# Designing a nanobody against CynR, variant by variant

The target is the HTH-type transcriptional regulator CynR.

Target sequence: MLNTHHLETFKTLVETGSFTQTAQRLGLTQPAVSQHIKKLEQGLGATLLVRHGRTTELTAAGKVLVQHINELENCYARFISQWDKRIAGSKKEMDQLAVG

Starting nanobody, numbered sequentially like the target: QVQLQESGGGLVQAGGSLRLSCTTSGFTSDLGRISWFRQAPGEEREFVGAIHLVFGSTDYADSVKGRFTISRDNAKNTFYLQMNSLKTEDTAVYYCAARDITIIDEDNPEELFYWGQGTQVTVSS

Predicted complex (target, then binder):
Amino acid sequence: MLNTHHLETFKTLVETGSFTQTAQRLGLTQPAVSQHIKKLEQGLGATLLVRHGRTTELTAAGKVLVQHINELENCYARFISQWDKRIAGSKKEMDQLAVG
Amino acid sequence: QVQLQESGGGLVQAGGSLRLSCTTSGFTSDLGRISWFRQAPGEEREFVGAIHLVFGSTDYADSVKGRFTISRDNAKNTFYLQMNSLKTEDTAVYYCAARDITIIDEDNPEELFYWGQGTQVTVSS
């Protein structure tokens, strides 16, 4: 099962385009960022990044993982929307009782 | 061939609003980042804000936070910079830029951008 903290690290790396900026944003060391990526690769059985000269590129598996993270966040957003609707309704009812 | 074209610049009074547009062609990746930069005469180009196309998240420079908003057209080939509560220090040439997020450059991430030609925004007092 993929670790959500490791997924956050990968997402942040893709967002910043830099291992150093990712480490700084997440309060990690650069080796810890690299280790999170390695753990994802081990869990998936595929490399996510490949070096090409001075740059690093996402592999086909890396691109799939980016889209997977996007789908997980969309699913979470839908859950939170449904949750807020239920809790807002319950809170409204409780607030009305408290007036009395 | 990635091409970006800014439009919507012009003259506006301080306190006013203006919406810039950036139309992209040839940039077909859903795995992109669209950024706005600006450059005042005699100054270096500065980051204004960006939107990640996959994640939908936005990021803004502190100097514009709360006043500027980046959004996209449902057709996903046009991006907007809504500028509210404009100040004279916002006067600059505004550039849009596109980046493929599948490429990571530790030393020079800005060199991976495709640039538009810019549009002038002038805020008068």
């Amino acid at each position: 099962m993929l670790n959500t903290h490791h997924l956050e690290t990968f997402k942040t790396l893709v967002e910043t385009g830099s291992f150093t900026q990712t480490a700084q944003r997440l309060g990690l060391t650069q080796p810890a960022v690299s280790q999170h990526i390695k753990k994802l690769e081990q869990g998936l059985g595929a490399t996510l990044l490949v070096r090409h000269g001075r740059t690093t590129e996402l592999t086909a598996a890396g691109k799939v993982l980016v889209q997977h993270i996007n789908e997980l966040e969309n699913c979470y957003a839908r859950f939170i929307s449904q949750w807020d609707k239920r809790i807002a309704g319950s809170k409204k009812e409780m607030d009305q009782l408290a007036v009395g | 061939q990635v091409q970006l074209q800014e439009s919507g610049g012009g003259l506006v009074q301080a306190g006013g609003s203006l919406r810039l547009s950036c139309t992209t062609s040839g940039f077909t990746s859903d795995l992109g980042r669209i950024s706005w930069f600006r450059q005042a005469p005699g100054e270096e180009r500065e980051f204004v804000g960006a939107i990640h196309l996959v994640f939908g998240s936005t990021d803004y420079a502190d100097s514009v936070k709360g006043r500027f908003t980046i959004s996209r057209d449902n057709a996903k080939n046009t991006f907007y910079l809504q500028m509210n509560s404009l100040k004279t220090e916002d006067t600059a040439v505004y550039y849009c830029a596109a980046r493929d997020i599948t490429i990571i450059d530790e030393d020079n991430p800005e060199e991976l951008f495709y640039w538009g030609q810019g549009t002038q925004v002038t805020v008068s007092s």

All structures and binding outcomes here are computed predictions, with no experiment behind them.

## 1. T102I/E106D

The starting nanobody is our first template. In its CDR3 loop, T102 pairs backbones with target L58 and touches target K63, while E106 hydrogen-bonds to target S18, F19 and T20. Does T102I/E106D give CynR a stronger partner?

Prediction: No, a roughly equivalent one, so the template stays.

I102 loses its predecessor's hold, but D106 keeps the hydrogen bonds, suggesting that a shorter acid can serve here.

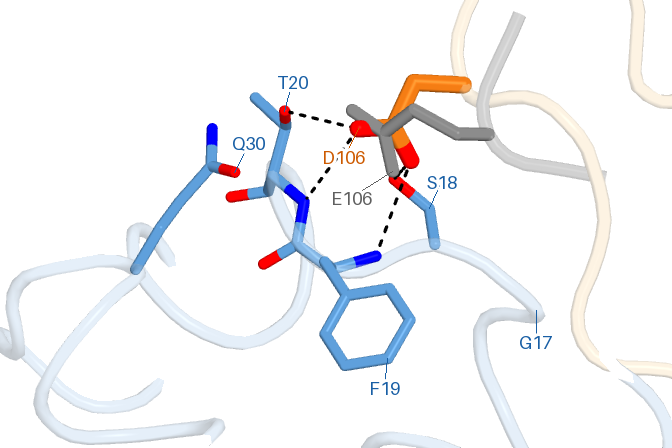
E106D beside target S18, F19 and T20, with the old side chain gray, the new one orange and target residues blue. Throughout, dashed lines are the polar contacts of just the one model drawn; the text follows the consensus of the predictions, so the two can differ.

## 2. L31E/I104Y/P109L

Binder L31 rests on target K63, I104 nestles among target L13, G17, F19 and T56, and P109 grazes target T16, G17 and Q21. Does L31E/I104Y/P109L strengthen, weaken or preserve binding?

Prediction: Weakens it greatly.

No reliable binding pose emerges. Tyrosine may be too bulky for the isoleucine's niche, though any of the three substitutions could be responsible.

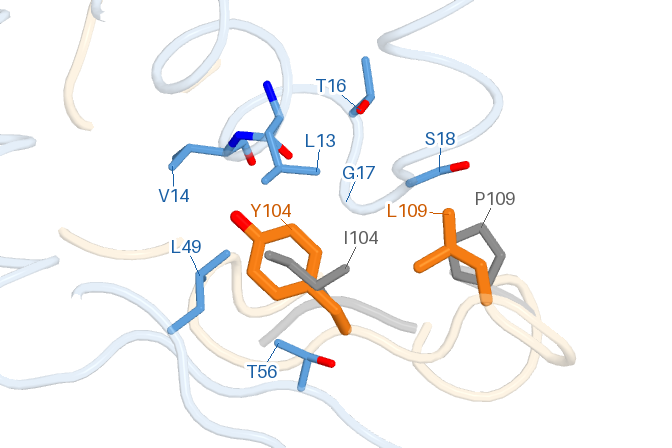
I104Y/P109L with target L13, T16, G17 and T56.

## 3. R33K/I101L/T102A

In CDR1, R33 only brushes target E15. Binder I101 leans on target V14, and T102 on target K63. Does R33K/I101L/T102A damage the interface?

Prediction: No, binding likely benefits greatly, and this becomes the template.

K33 hydrogen-bonds to the backbone of target E15, L101 sits loosely, and A102 keeps the backbone bond to target L58. Binder F55 adds hydrophobic contact with target V14 and I69. The loops may settle better, but no single substitution can be credited.

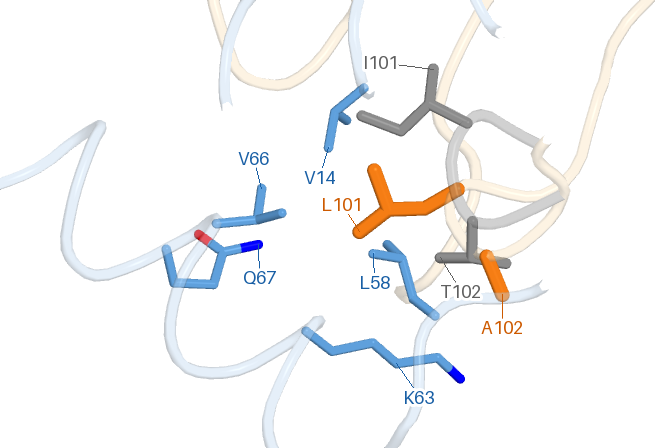
I101L/T102A with target V14, L58, K63 and V66.

## 4. I104S/D105T

Binder I104 fills its niche and pairs backbones with target T56, as D105 does with target G17. Does I104S/D105T make a stronger partner?

Prediction: No, a much weaker one.

The nanobody shifts, with S104 now bonding to target G17 and T105 to the backbone of target R54. Small, polar serine probably cannot anchor the loop against target L13.

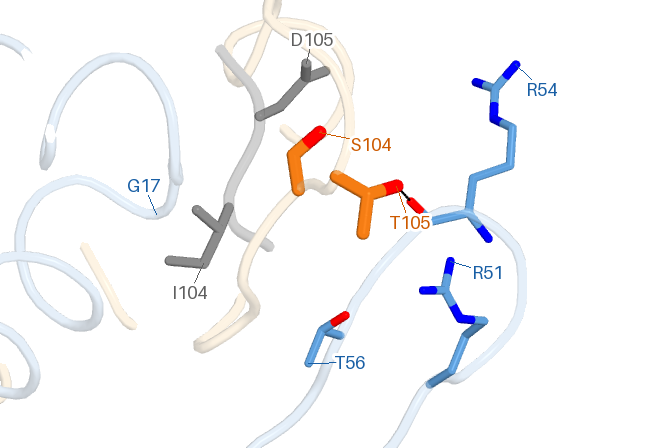
I104S/D105T near target G17, R54 and T56, with the old binder overlaid on the new pose.

## 5. D30S/I103V/L112W

Binder I103 lies across target T55 and E57, while D30 and L112 skim target K63 and T55, respectively. What does D30S/I103V/L112W do to binding?

Prediction: Weakens it sharply.

V103 makes only glancing contact, and S30 and W112 make nothing lasting. Valine may be too short to cover the target strand.

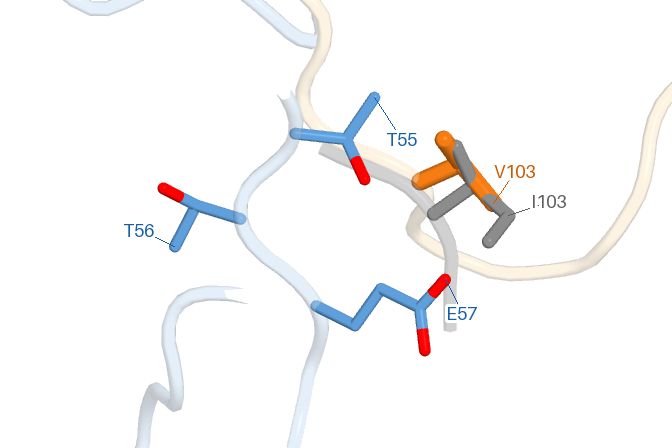
I103V with target T55, T56 and E57.

## 6. S57T/I104V/D105S

In CDR2, S57 hydrogen-bonds to target E15, while binder I104 and D105 hold the backbones of target T56 and G17. Does S57T/I104V/D105S harm the interface?

Prediction: Yes, binding likely suffers.

T57 keeps its bond, but V104 switches to target G17 and A102 releases target L58. CDR3 appears to slip out of alignment with the target strand.

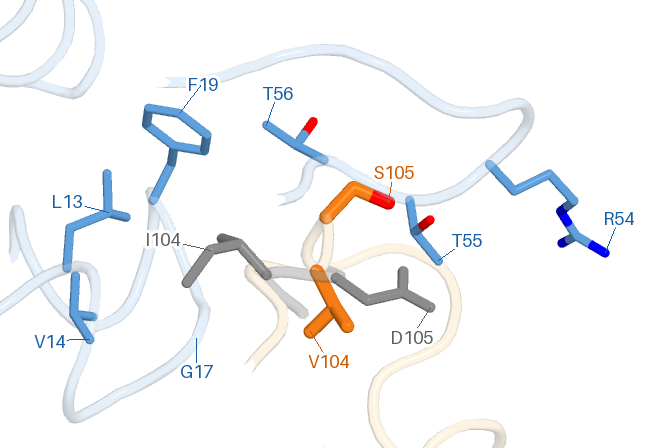
I104V/D105S with target L13, G17, R54 and T56.

## 7. L101V/A102T/L112Y

Binder L101 and L112 lightly touch target V14 and T55, respectively, and A102 bonds to target L58. Does CynR get a stronger partner from L101V/A102T/L112Y?

Prediction: No, a far weaker one.

All three new side chains fit more snugly, yet K33 loses its bond to target E15 and H52 leaves target V14. Closer local packing may come at the other loops' expense.

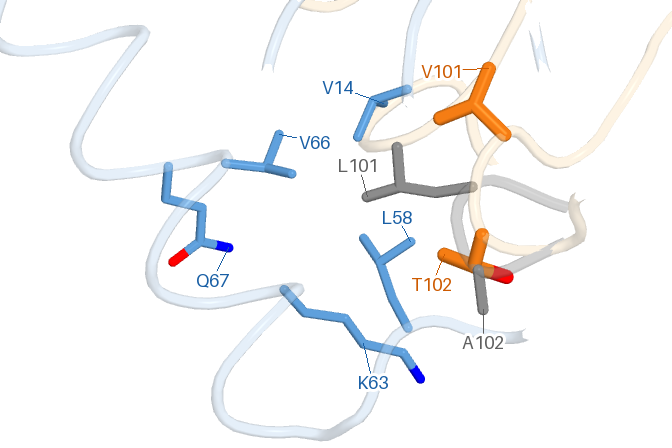
L101V/A102T with target V14, L58 and K63.

## 8. H52N/R99S

H52 in CDR2 sits against target V14 and E15, while binder R99 has no stable contact. Does H52N/R99S strengthen, weaken or preserve binding?

Prediction: Weakens it substantially.

N52 hardly reaches those residues, and S99 remains unengaged. The histidine ring may supply packing that asparagine cannot, although an indirect effect of R99S is possible.

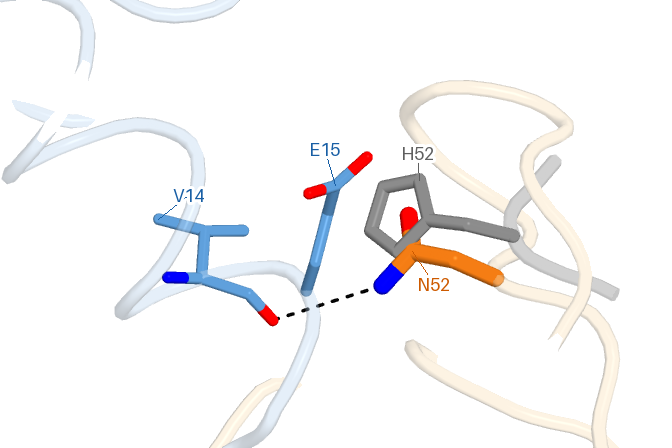
H52N with target V14 and E15.

## 9. K33R/A102T

Binder K33 and A102 bond to the backbones of target E15 and L58. Does restoring the starting residues with K33R/A102T damage the interface?

Prediction: Yes, binding likely suffers.

R33 loses the hydrogen bond, T102 touches target K63 again, and H52 and F55 leave target V14. Lysine, alanine or both therefore seem to contribute to the gain in variant 3.

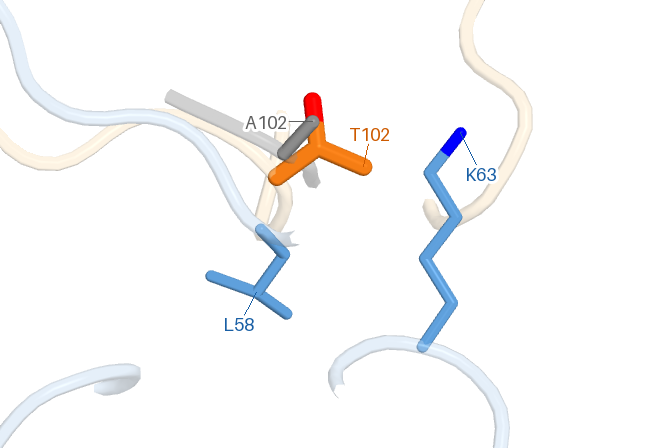
A102T with target L58 and K63.

## 10. F55V/A102S

F55 in CDR2 spans target helix residues K11, V14, E15, V66, I69 and N70, and A102 pairs with target L58. Is the F55V/A102S variant a stronger partner?

Prediction: No, about equal, and the template stays.

The pose shifts, V55 retains only target N70, and S102 keeps the backbone bond. A new salt bridge from K33 to target E15 may help offset the lost ring.

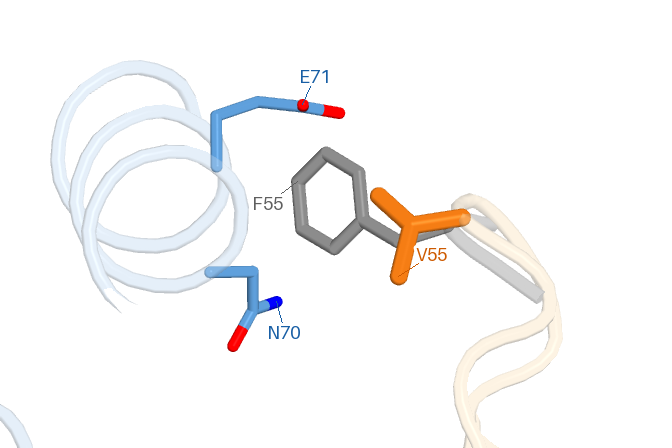
F55V near target N70 and E71, with the old binder overlaid on the new pose.

## 11. I103R/E106P

Binder I103 covers target T55 and E57, and E106 hydrogen-bonds to target F19 and T20. How does I103R/E106P affect binding?

Prediction: Weakens it severely.

The complex has no dependable pose, so contacts cannot explain the result. Proline removes a backbone hydrogen-bond donor and restricts the loop, which may matter in this combination.

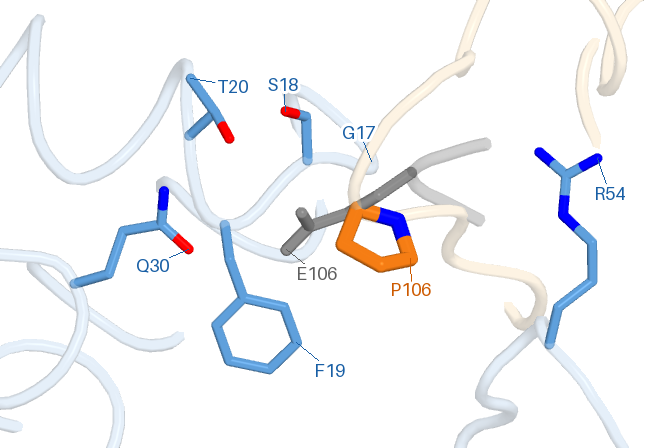
E106P with target S18, F19 and T20.

## 12. S57L/R99K

Binder S57 hydrogen-bonds to target E15, and R99 has no regular partner. Does S57L/R99K hurt the interface?

Prediction: Yes, binding likely suffers badly.

Again, no convincing pose appears. Leucine cannot replace serine's hydroxyl bond to the glutamate, a plausible but unisolated cause.

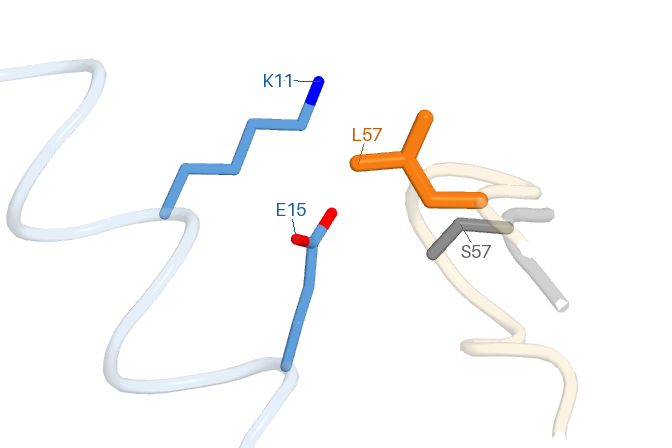
S57L with target K11 and E15.

## 13. S57T/D105V

Binder S57 bonds to target E15, and D105 pairs backbones with target G17. Does S57T/D105V yield a stronger partner?

Prediction: Yes, a stronger one, which becomes the template.

T57 keeps the hydroxyl and its bond. V105 pairs with both target G17 and F19, while R99 now reaches the backbone of target V14 and E15. Valine favors extended backbones, which may help align CDR3 with this target loop.

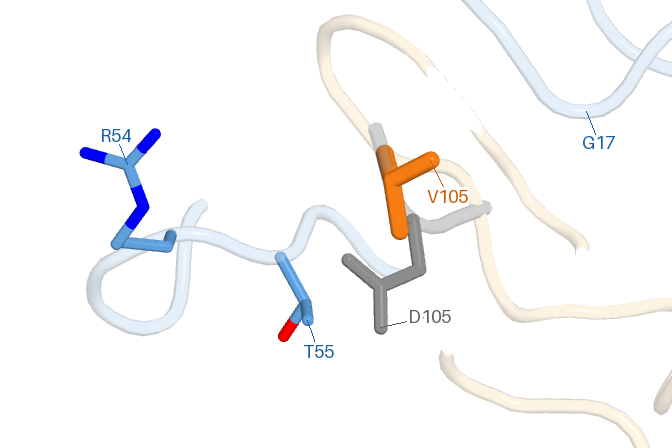
D105V with target G17, R54 and T55.

## 14. F55H/R99Q/I103H

Binder F55 spans the target helices, R99 bonds to target V14 and E15, and I103 touches target E57. Does F55H/R99Q/I103H strengthen, weaken or preserve binding?

Prediction: Weakens it.

H55 and H103 hydrogen-bond to target N70 and E57, respectively. That apparently fails to repay the reduced helix packing and the bonds lost at binder positions 57 and 99.

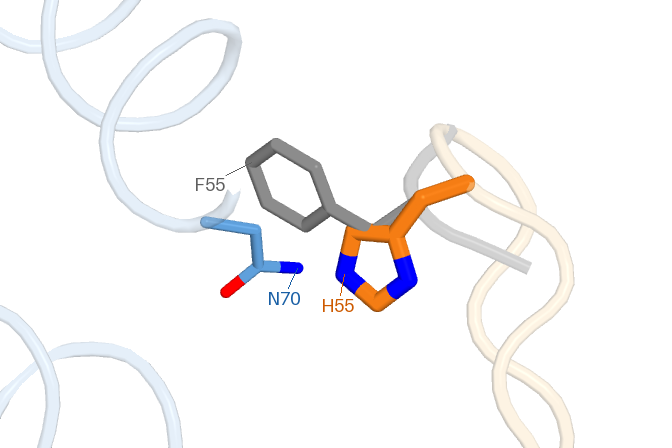
F55H near target N70, with the old binder overlaid on the new pose.

## 15. F55E/L101M/I103Q

Binder F55 covers a partly hydrophobic patch, L101 grazes target V14 and L58, and I103 meets target E57. Does F55E/L101M/I103Q damage the interface?

Prediction: Yes, binding likely suffers.

M101 settles on target V14 and E15, and Q103 bonds to target E57. However, E55 holds only target N70, and T57 releases target E15. An acid probably suits this patch poorly.

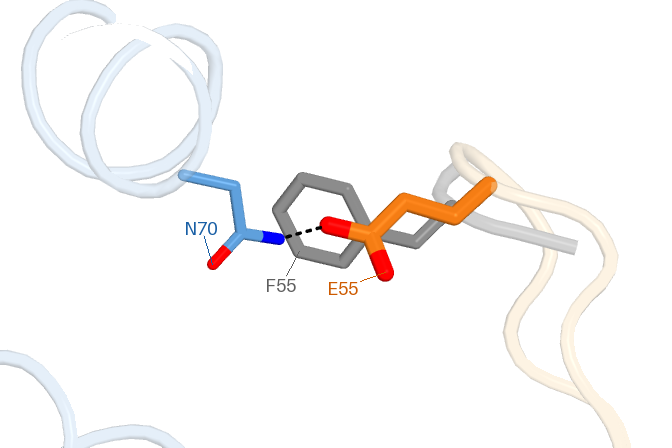
F55E near target N70, with the old binder overlaid on the new pose.

## 16. R99K/P109G

Binder R99 bonds to target V14 and E15, while P109 skims target T16, G17, S18 and Q21. Does R99K/P109G make a stronger partner?

Prediction: No, a much weaker one.

K99 only brushes target G17, G109 disengages, and binder E106 and D107 lose backbone bonds to the target loop. Flexible glycine may loosen a shape that proline supports.

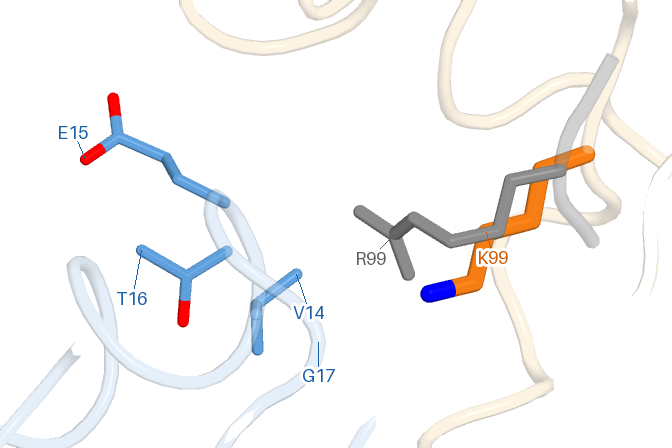
R99K with target V14, E15 and G17.

## 17. I104V/E106P

Binder I104 contacts target L13, G17, F19 and T56, and the E106 backbone bonds to target S18, F19 and T20. What does I104V/E106P do to binding?

Prediction: Roughly preserves it, and the template stays.

P106 gives up those bonds, but V104 stays paired with target T56 and nestles against target L13, V14 and L58. This hydrophobic packing may compensate. Both substitutions appeared in poorer variants earlier, so context seems to matter.

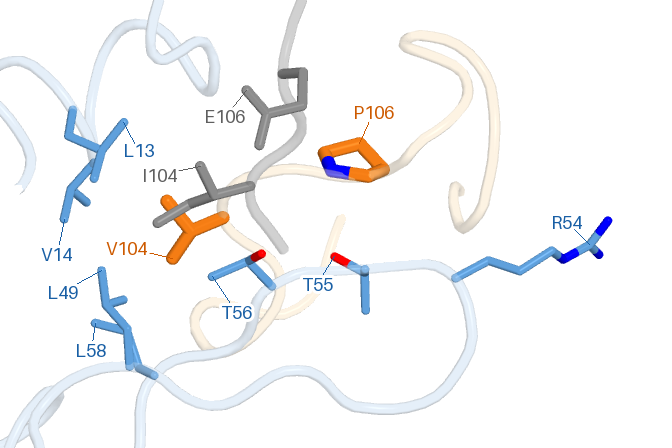
I104V/E106P with target L13, V14, T56 and L58.

## 18. D107L/P109Q

Binder D107 hydrogen-bonds to target S18, T20 and Q21, with P109 resting lightly nearby. Does D107L/P109Q harm the interface?

Prediction: Yes, binding likely suffers heavily.

L107 merely grazes target R54, Q109 has no lasting contact, and V105 and E106 lose bonds too. Removing both the polar side chain and the rigid proline probably unsettles this stretch of CDR3.

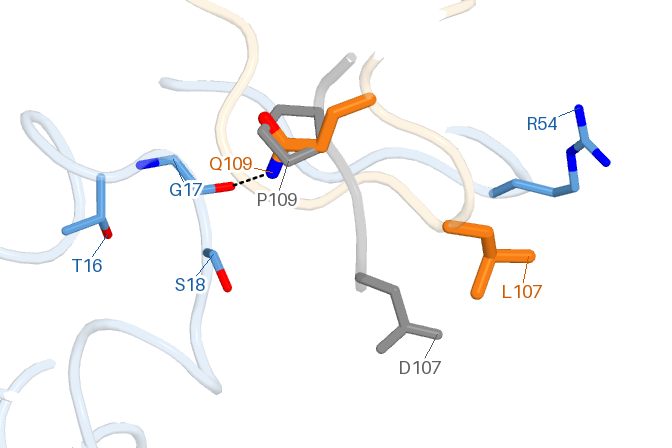
D107L/P109Q near target T16, S18 and R54, with the old binder overlaid on the new pose.

## 19. R99K/I103R

Binder R99 holds the backbone of target V14 and E15, and I103 lies on target E57. Does R99K/I103R give CynR a stronger partner?

Prediction: Yes, a stronger one, and it becomes the template.

K99 loses those bonds, R103 lies against target E57, and P109 presses closer to target T16, G17 and S18. Arginine may complement the glutamate's charge, although no salt bridge appears. The losses in variants 11, 12 and 16 thus probably reflect the accompanying substitutions or their context.

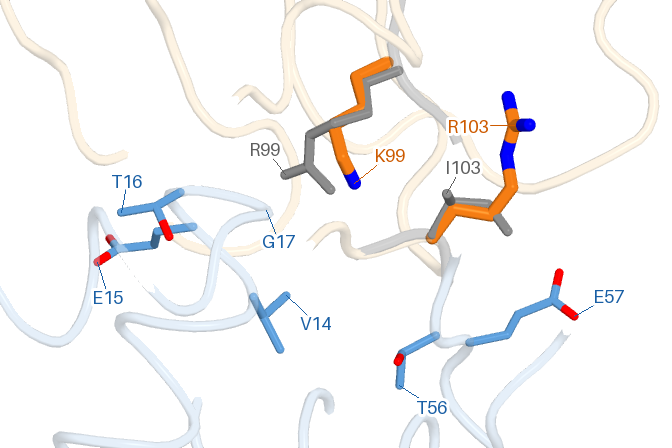
R99K/I103R with target V14, E15, G17 and E57.

## What CynR wants from a binder

Variant 19 is the best design, predicted to bind far better than the start. It carries R33K/S57T/R99K/I101L/T102A/I103R/D105V.

Final sequence: QVQLQESGGGLVQAGGSLRLSCTTSGFTSDLGKISWFRQAPGEEREFVGAIHLVFGTTDYADSVKGRFTISRDNAKNTFYLQMNSLKTEDTAVYYCAAKDLARIVEDNPEELFYWGQGTQVTVSS

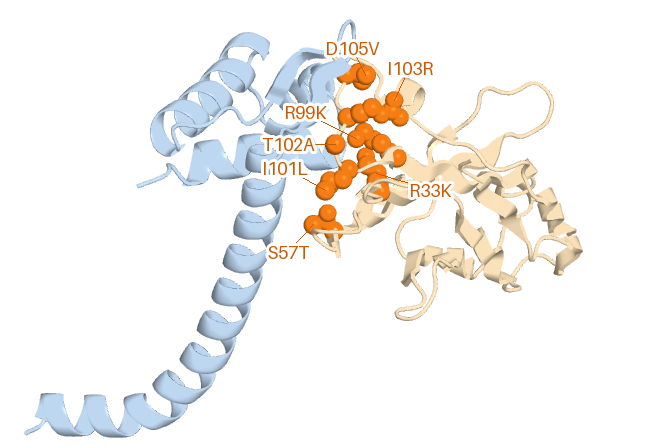
The final complex, with the target pale blue, the binder pale orange and side chains that differ from the start as orange spheres.

The predictions favor a CDR3 that grips through its backbone, with binder positions 102 and 104 pairing with target L58 and T56, and 105 to 107 following target G17 to T20. The preferred side chains are small at 102, branched and hydrophobic at 104 and 105, aspartate at 107 and proline at 109. Arginine at 103 does well alongside lysine at 99.

Around target E15, they favor binder K33, H52 and a small hydroxyl side chain at 57. Binder F55 covers the helices most broadly, though valine is tolerated in one combination.

They argue against tyrosine or serine at 104, threonine at 102, leucine at 57, histidine or glutamate at 55, and replacing P109. Every variant combines substitutions, so these preferences remain inferences.